Recognition of a bacterial histidine kinase by a helical minibinder

A tryptophan is the most distinctive residue at this site on a bacterial histidine kinase. It belongs to a helix that also displays a lysine, a glutamate and a low, alanine-rich patch, while a neighbouring loop presents an aspartate and an arginine.

Target sequence: MTDQLDARILDDVADALIYSDRAGTIARWNRASTALFGFSAAEALGQNLDLIIPEHLRAAHWKGFEAALATGAMKLAGRPTLTRALHQSGRKLYIEMTFALVRDGGGAVVGSVAMARDVTERVERERAARLAQNS

Starting binder, 78 residues: MSKLEKAQLKLKNLQERFKANPDMDEDVTFGERRVIMKEIVALEYKDPNSPEIKALQKELDKFIIIVKKHGEEKRAAQ

Here is the predicted structure of the unmutated complex.
Amino acid sequence: MTDQLDARILDDVADALIYSDRAGTIARWNRASTALFGFSAAEALGQNLDLIIPEHLRAAHWKGFEAALATGAMKLAGRPTLTRALHQSGRKLYIEMTFALVRDGGGAVVGSVAMARDVTERVERERAARLAQNS
Amino acid sequence: MSKLEKAQLKLKNLQERFKANPDMDEDVTFGERRVIMKEIVALEYKDPNSPEIKALQKELDKFIIIVKKHGEEKRAAQ
């Protein structure tokens, strides 16, 4: 296995890619994640996913994360989900993301991987259009 | 006590308290489950093939499923 090639592929994927262990500790943070969220890999690795989750969404996120890990199943695996996230500056983002569980060679769930895209401009444009129509 | 034995005791105590009072504050049980999960993950980093740690993880997963089902039943009954 060529670990260096795999690391380069992860880093060059155009969407943000974040892997966390079962505790929610960030163990992979690619270049697109830095572009999206602002945190360098050095700042994000080892931190909890709370780093990018708005406080009012954390309870629901962690309950869903916990349930997926415990059951080994995600009903929405692979389906984009719109949510909010925090940039390092403190501004709130709209992101579309997908999740998958990651398993070791014995089949045990060891964590989850997320892919995310910034959709803030699109969401804000659509919101502005709705308000103009309702006036 | 070892870190493994401490984590085992934390889960046992939480399971017993939940069994005695299934309506205990979900935020309290949730926070304790997260602490136990973090302890298990730390143990796995040091000893990734331990049957005892894997068993502890399975016991926590079972408890999480029980609590999830209980919460769903409560919401359905409202």
């Amino acid at each position: 296995m060529t670990d260096q090639l795999d690391a380069r592929i992860l880093d060059d994927v155009a969407d943000a890619l974040i892997y966390s262990d079962r505790a929610g500790t960030i163990a992979r943070w690619n270049r697109a994640s830095t572009a999206l969220f602002g945190f360098s890999a050095a700042e994000a690795l080892g931190q909890n996913l709370d780093l990018i989750i708005p406080e009012h969404l954390r309870a629901a996120h962690w309950k869903g994360f916990e349930a997926a890990l415990a059951t080994g199943a995600m009903k929405l695996a692979g389906r984009p989900t719109l949510t909010r996230a925090l940039h390092q500056s403190g501004r709130k983002l709209y992101i579309e993301m997908t999740f998958a569980l990651v398993r070791d060679g014995g089949g045990a769930v060891v964590g989850s991987v997320a892919m995310a895209r910034d959709v803030t401009e699109r969401v804000e444009r659509e919101r502005a259009a709705r308000l103009a129509q309702n006036s | 006590m070892s870190k493994l034995e401490k984590a085992q005791l934390k889960l046992k105590n939480l399971q017993e308290r939940f069994k005695a009072n299934p309506d205990m504050d979900e935020d309290v049980t949730f926070g304790e489950r997260r602490v136990i999960m973090k302890e298990i993950v730390a143990l796995e980093y040091k000893d990734p093939n331990s049957p005892e740690i894997k068993a502890l993880q399975k016991e926590l997963d079972k408890f999480i499923i029980i609590v999830k089902k209980h919460g769903e039943e409560k919401r359905a009954a409202q």

The binder meets the site with its second and third helices. On helix 2, Phe30, Arg33 and Arg34 face the target helix around Trp62 and Glu66, while Met37, Lys38, Val41 and Tyr45 follow the target loop from Asp21 to Ala23. Helix 3 covers target Ala67, Ala70 and Thr71.

All structures and changes in binding described here are predictions, not measurements. Each round mutates the best binder so far, called the reference, and is compared with it. Mutations are carried forward only when predicted binding improves.

Round 1. I64Y+K68L alters two residues of helix 3: Ile64, which rests against target Glu66 and Ala70, and Lys68, which lies on target Ala67. Predicted binding is greatly reduced. The variant has no reliable placement on the target, so its contacts cannot be read. A tyrosine may be too bulky for this close approach of helices, but the two mutations are not separated.

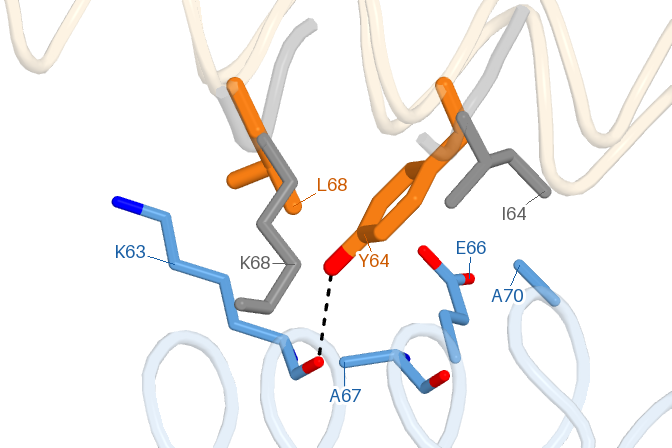
I64Y+K68L near target Lys63, Glu66, Ala67 and Ala70, with old side chains in gray, new ones in orange and target residues in blue. Each close-up shows one of several predicted models, with close polar atoms joined by dashes; the discussion ignores those that don't recur across predictions.

Round 2. In R34Y+D61V, the helix 2 arginine that leans on target Trp62 becomes aromatic, and the helix 3 aspartate over target Ala70 becomes nonpolar. Computed binding goes down sharply, and no dependable complex emerges. Arginine can lie along an indole ring in a way that the stiffer tyrosine may not reproduce, although valine, a poor helix former, could also be responsible.

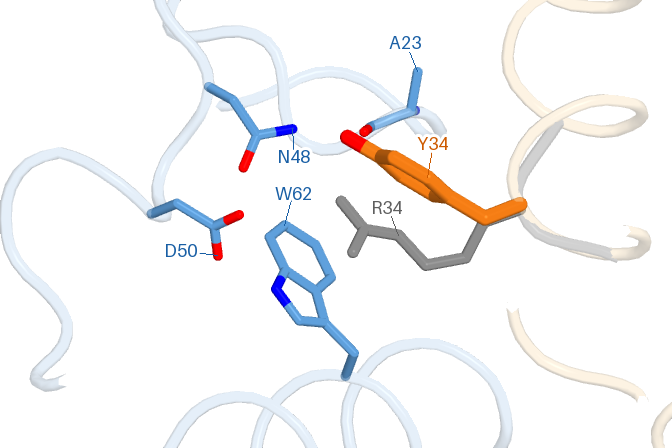
R34Y beside target Ala23, Asn48, Asp50 and Trp62.

Round 3. R33Y replaces a helix 2 arginine that touches target Glu66 and forms a salt bridge with it. Predicted affinity is far lower, and the binder's position becomes uncertain. The mutation both removes a charge and adds a rigid ring, and a plausible cause is that the ring finds no room beside the target helix.

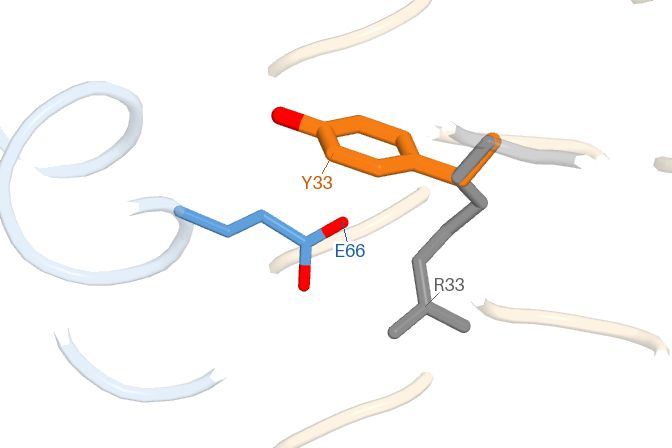
R33Y opposite target Glu66.

Round 4. R34Y+I65F puts rings in place of binder Arg34, on target Trp62, and binder Ile65, which reaches from helix 3 to target Ala70 and Thr71. Predicted binding is much reduced, with no well-defined complex. Both variants bearing Tyr34 fare alike, which casts suspicion on it, yet the phenylalanine could equally crowd the target helix.

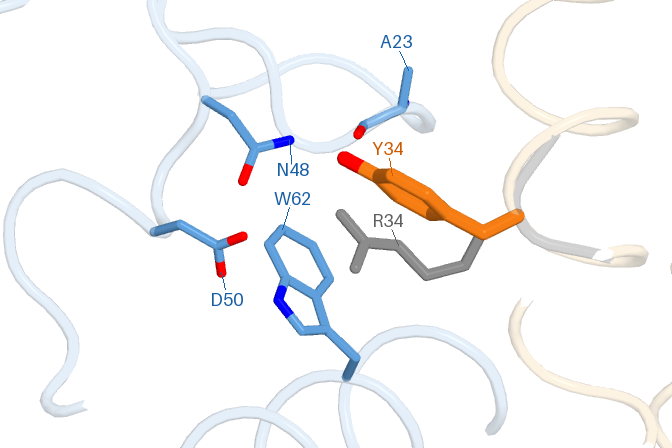
R34Y with target Trp62, Asp50, Asn48 and Ala23 around it.

Round 5. F30Y+R33M acts on helix 2, where Phe30 spreads across target Trp62, Lys63 and Glu66, and Arg33 pairs with that same glutamate. Predicted binding is essentially unchanged. Tyr30 keeps the lysine and glutamate but leaves the tryptophan, Met33 only grazes the glutamate, and binder Arg75 comes near the similarly charged target Lys63. The salt bridge from position 33 appears dispensable, unless the two mutations offset each other.

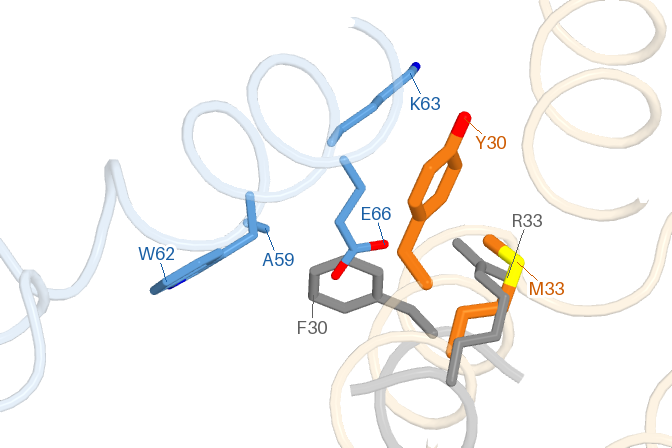
F30Y+R33M near target Ala59, Trp62, Lys63 and Glu66.

Round 6. R33A cuts the binder's partner for target Glu66 back to a methyl group. Computed binding stays about level. Ala33 hardly reaches the glutamate, binder Glu26 settles against target Lys63, and binder Phe30 parts from target Trp62. Since the arginine can go at little cost, the loss in round 3 probably comes from the added ring.

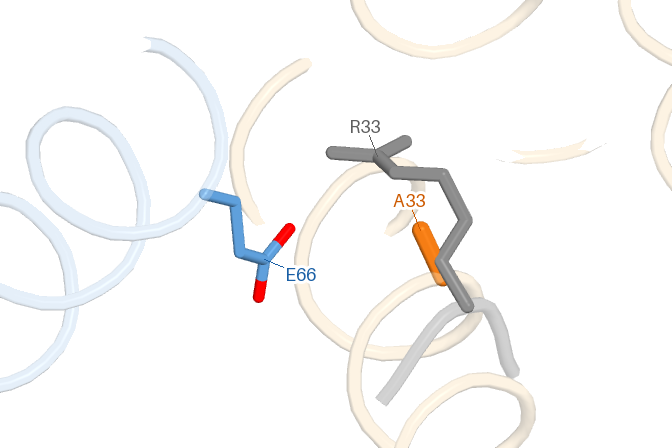
R33A facing target Glu66.

Round 7. G31N gives a side chain to a helix 2 glycine that has no lasting contact with the target. Predicted affinity is about the same. Asn31 finds no partner either, as might be expected of a position outside the interface. Elsewhere, binder Lys38 leaves target Ala23 and binder Lys68 approaches another positive charge, target Lys75. The starting design remains the reference.

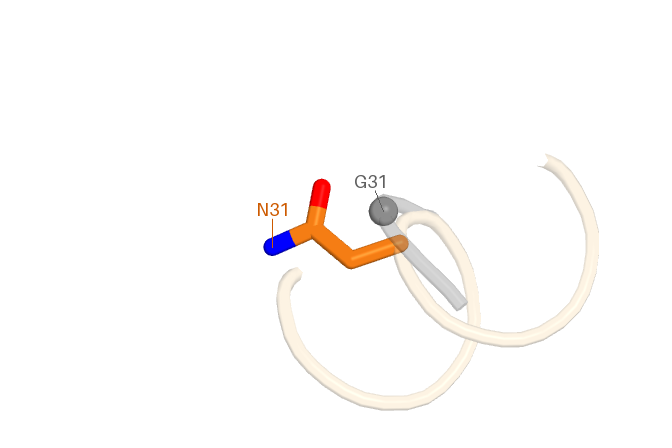
G31N, with no target residue near enough to be drawn.

Round 8. M37R+K46A changes two residues of helix 2: Met37, which lies against target Arg22, and Lys46, which makes no steady contact. Predicted binding is improved, and the variant becomes the reference. Arg37 stays against target Arg22, despite their like charges, and also reaches target Leu69. Guanidinium groups can stack, and the long side chain may help by spanning the target's loop and helix. Ala46 could also stabilize the binder helix, so the credit belongs to the pair.

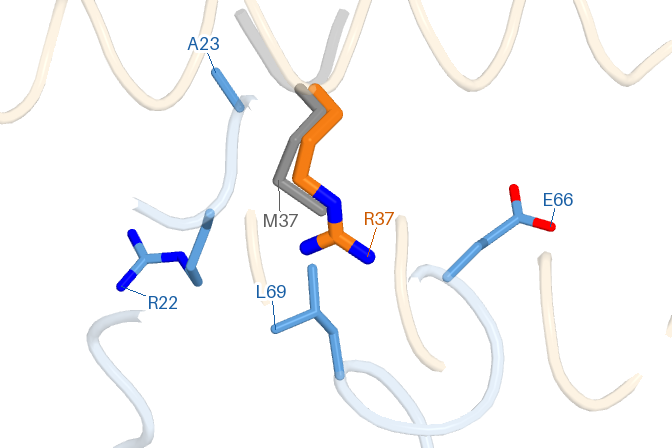
M37R among target Arg22, Ala23, Glu66 and Leu69.

Round 9. V41D+E44G falls further along helix 2. In the new reference, Val41 sits on target Arg22 and Ala23, and Glu44 forms a salt bridge with that arginine. Computed binding goes down steeply, leaving no trustworthy arrangement of the two chains. Burying a carboxylate, giving up an ion pair and loosening the helix with glycine are all plausible costs.

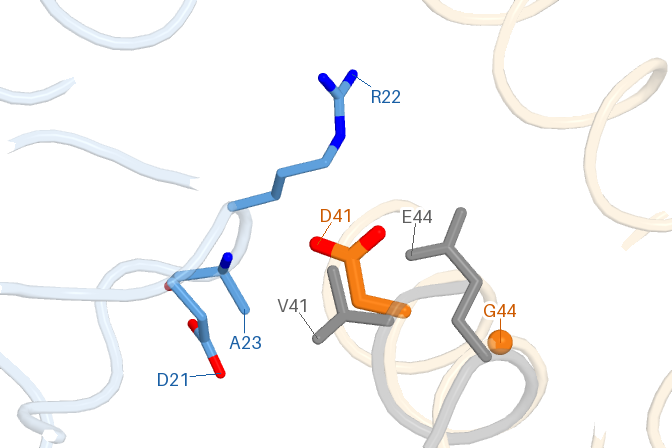
V41D+E44G beside target Asp21, Arg22 and Ala23.

Round 10. I64R exchanges the helix 3 isoleucine on target Glu66 and Ala70 for a long, positive side chain. Predicted affinity is much lower, and the binder cannot be placed with confidence. Although a glutamate is close by, the position seems to call for compact nonpolar packing more than for a complementary charge.

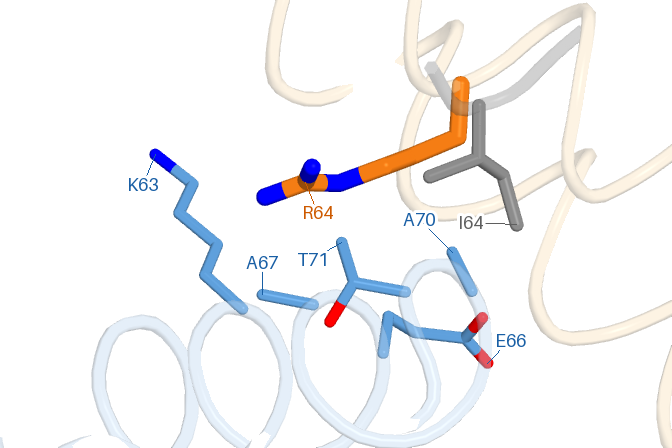
I64R near target Lys63, Glu66, Ala67, Ala70 and Thr71.

Round 11. K38W replaces a helix 2 lysine that only brushes target Ala23 and Asn48. Predicted binding is strongly reduced, and the modelled complex is unreliable. A light contact need not mean spare room: lysine can bend away toward solvent, whereas a rigid indole may wedge the surfaces apart.

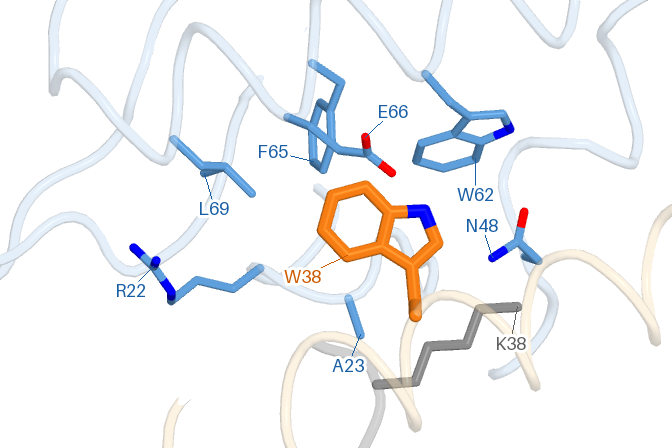
K38W with target residues including Arg22, Ala23, Asn48 and Trp62.

Round 12. R34Q+K38M makes two positive residues of helix 2 neutral. Arg34 lies on target Trp62 and now pairs with target Asp50, while Lys38 skims target Ala23 and Asn48. Computed binding goes down a long way, with no settled binding geometry. Arg34 has the more substantial contacts and is the likelier source of the loss, though it is not tested alone.

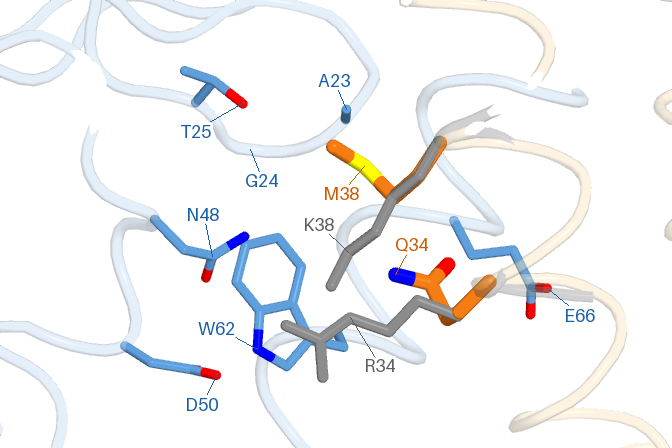
R34Q+K38M near target Ala23, Asn48, Asp50, Trp62 and Glu66.

Round 13. E44K+I65F reverses the charge of binder Glu44, the partner of target Arg22, and enlarges binder Ile65 on target Ala70. Predicted affinity is far lower, and no new contacts can be assigned. The lysine may turn attraction into repulsion, and the phenylalanine, present also in round 4, may fit poorly. Either could suffice.

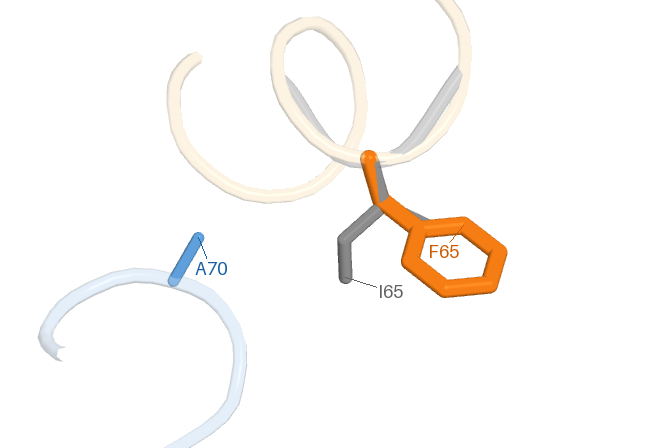
I65F opposite target Ala70.

Round 14. E59S shortens a helix 3 glutamate that has no persistent contact with the target. Computed binding goes up, and Ser59 joins Arg37 and Ala46 in the reference. The serine makes no steady contact either, so the contacts do not explain the gain. An indirect effect of removing a negative charge is possible.

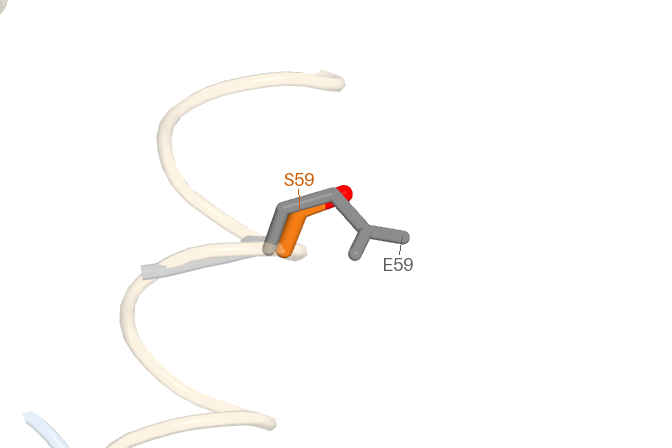
E59S, with no target residue close enough to show.

Round 15. I65A trims the helix 3 isoleucine that covers target Ala70. Predicted binding is severely reduced, and the binder has no clear seat on the target. Because the target alanine offers only a methyl group, the binder probably has to supply most of the nonpolar bulk. The two Phe65 variants suggest, less directly, that shape matters as well.

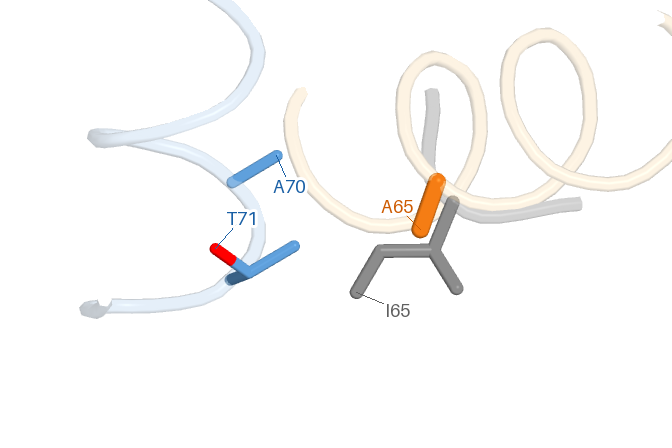
I65A beside target Ala70 and Thr71.

Round 16. R37K keeps the positive charge of the helix 2 residue that touches target Arg22 and Leu69 but changes its end group. Predicted affinity is much lower, with no convincing complex. Charge alone therefore seems insufficient. Lysine is shorter and lacks the flat guanidinium, so it may retain the repulsion from the target arginine without the compensating packing.

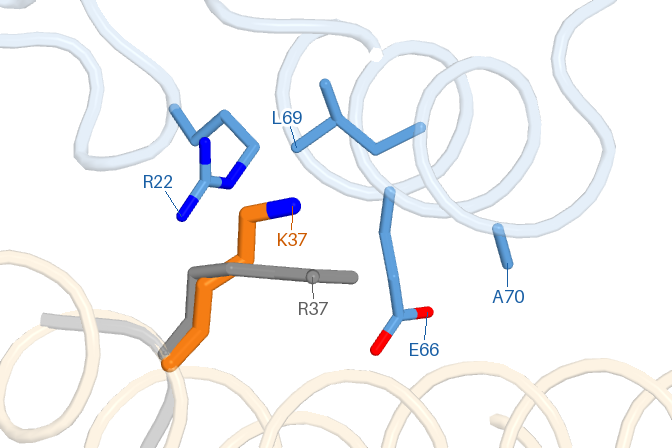
R37K among target Arg22, Glu66, Leu69 and Ala70.

Round 17. R33A+I64L removes the salt bridge from binder Arg33 to target Glu66 and shifts the branch point of binder Ile64, which touches target Glu66 and Ala70. Predicted binding is improved, and both mutations enter the reference. Ala33 has no steady contact, and Leu64 keeps only target Ala70. Around them the interface rearranges: binder Glu26 pairs with target Lys63, and binder Phe30 trades target Trp62 for Ala67. Binder Arg34 gives up target Asp50 and hydrogen-bonds to the backbone of target Ala23, while binder Arg37 now pairs with target Glu66. Leucine's preference for helices may help, but R33A is tested alone only on an earlier reference, so the gain cannot be assigned to either mutation.

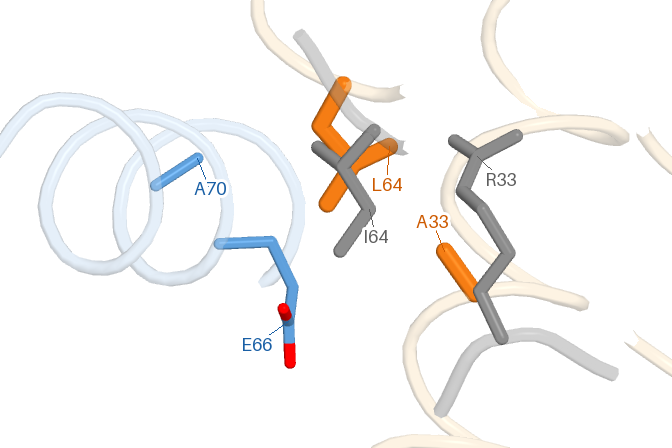
R33A+I64L near target Glu66 and Ala70.

Round 18. R34Q+V41E alters binder Arg34, which adds contact with target Trp62 and Glu66 to its backbone hydrogen bond, and binder Val41, on target Arg22 and Ala23. Computed binding goes down heavily, and the docking is uncertain. Glutamine may be too short to join the target's loop and helix, and, as in round 9, an acid may be a poor substitute for the valine. The two effects cannot be told apart.

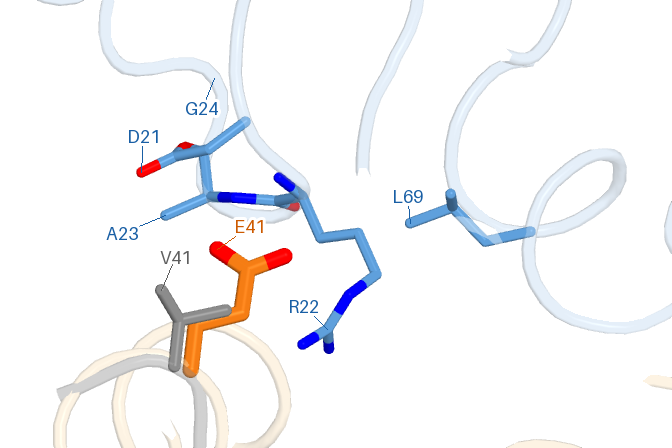
V41E beside target Asp21, Arg22, Ala23, Gly24 and Leu69.

Round 19. R37L+D61M puts nonpolar residues in place of binder Arg37, which touches target Arg22 and Leu69 and pairs with target Glu66, and binder Asp61, on target Ala70. Predicted binding is reduced. Leu37 retains target Arg22 and Leu69 but loses the glutamate, and Met61 covers target Leu69 and Ala70. Binder Arg34 returns to target Asp50 and drops its backbone hydrogen bond. The lost polar interactions apparently outweigh both the added packing and the relief from like charges.

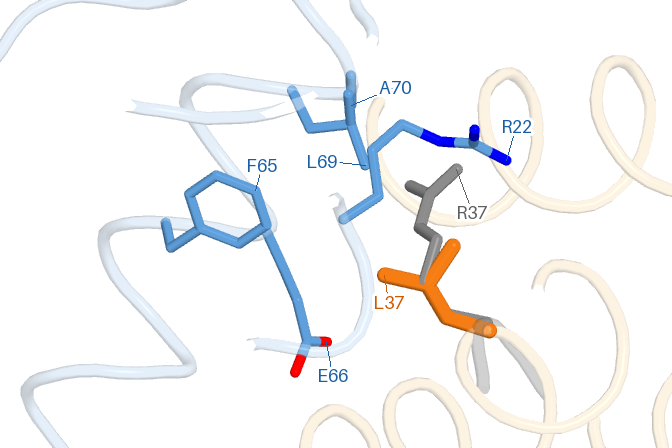
R37L among target Arg22, Phe65, Glu66, Leu69 and Ala70.

The best design overall is the reference from round 17, which carries R33A+M37R+K46A+E59S+I64L. Its predicted affinity is far higher than that of the starting binder, and its interface is modelled with confidence.

Final binder: MSKLEKAQLKLKNLQERFKANPDMDEDVTFGEARVIRKEIVALEYADPNSPEIKALQKSLDKFLIIVKKHGEEKRAAQ

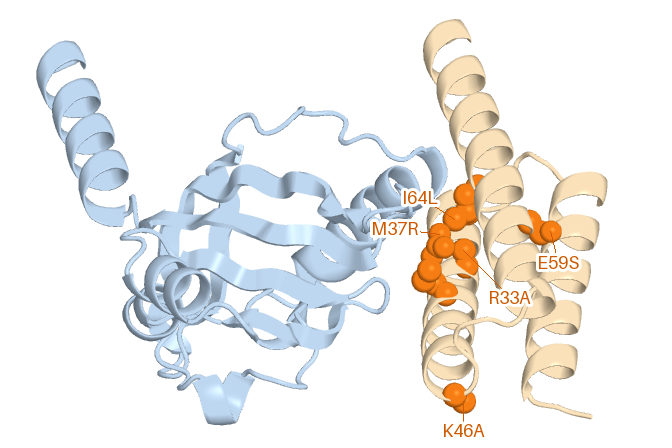
The whole final complex, with the target in pale blue, the binder in pale orange and the side chains that differ from the start as orange spheres.

On binder helix 2, the predictions favor arginines at positions 34 and 37, each linking the target's loop to its helix. Arg34 lies on target Trp62 and bonds to the loop backbone, although every replacement for it comes with a second mutation. Arg37 spans target Arg22, Glu66 and Leu69, and lysine does not stand in for it. Along the target loop, the favored arrangement is a small nonpolar residue at binder position 41 and an acid at 44 to meet target Arg22, again on the evidence of paired mutations. Binder Phe30 covers the target helix, Glu26 and Asp27 pair with target Lys63, and Tyr45 and Gln57 hydrogen-bond to the loop, but the need for these contacts is largely untested.

On helix 3, the predictions favor medium-sized aliphatic side chains over target Ala70, with leucine at 64 and isoleucine at 65. Position 33 of the binder needs no more than alanine. The clearest things to avoid are tyrosine at 33, lysine at 37, tryptophan at 38, arginine at 64 and alanine at 65. Less directly, the predictions also weigh against rings at 34, 64 and 65, and against acids at 41.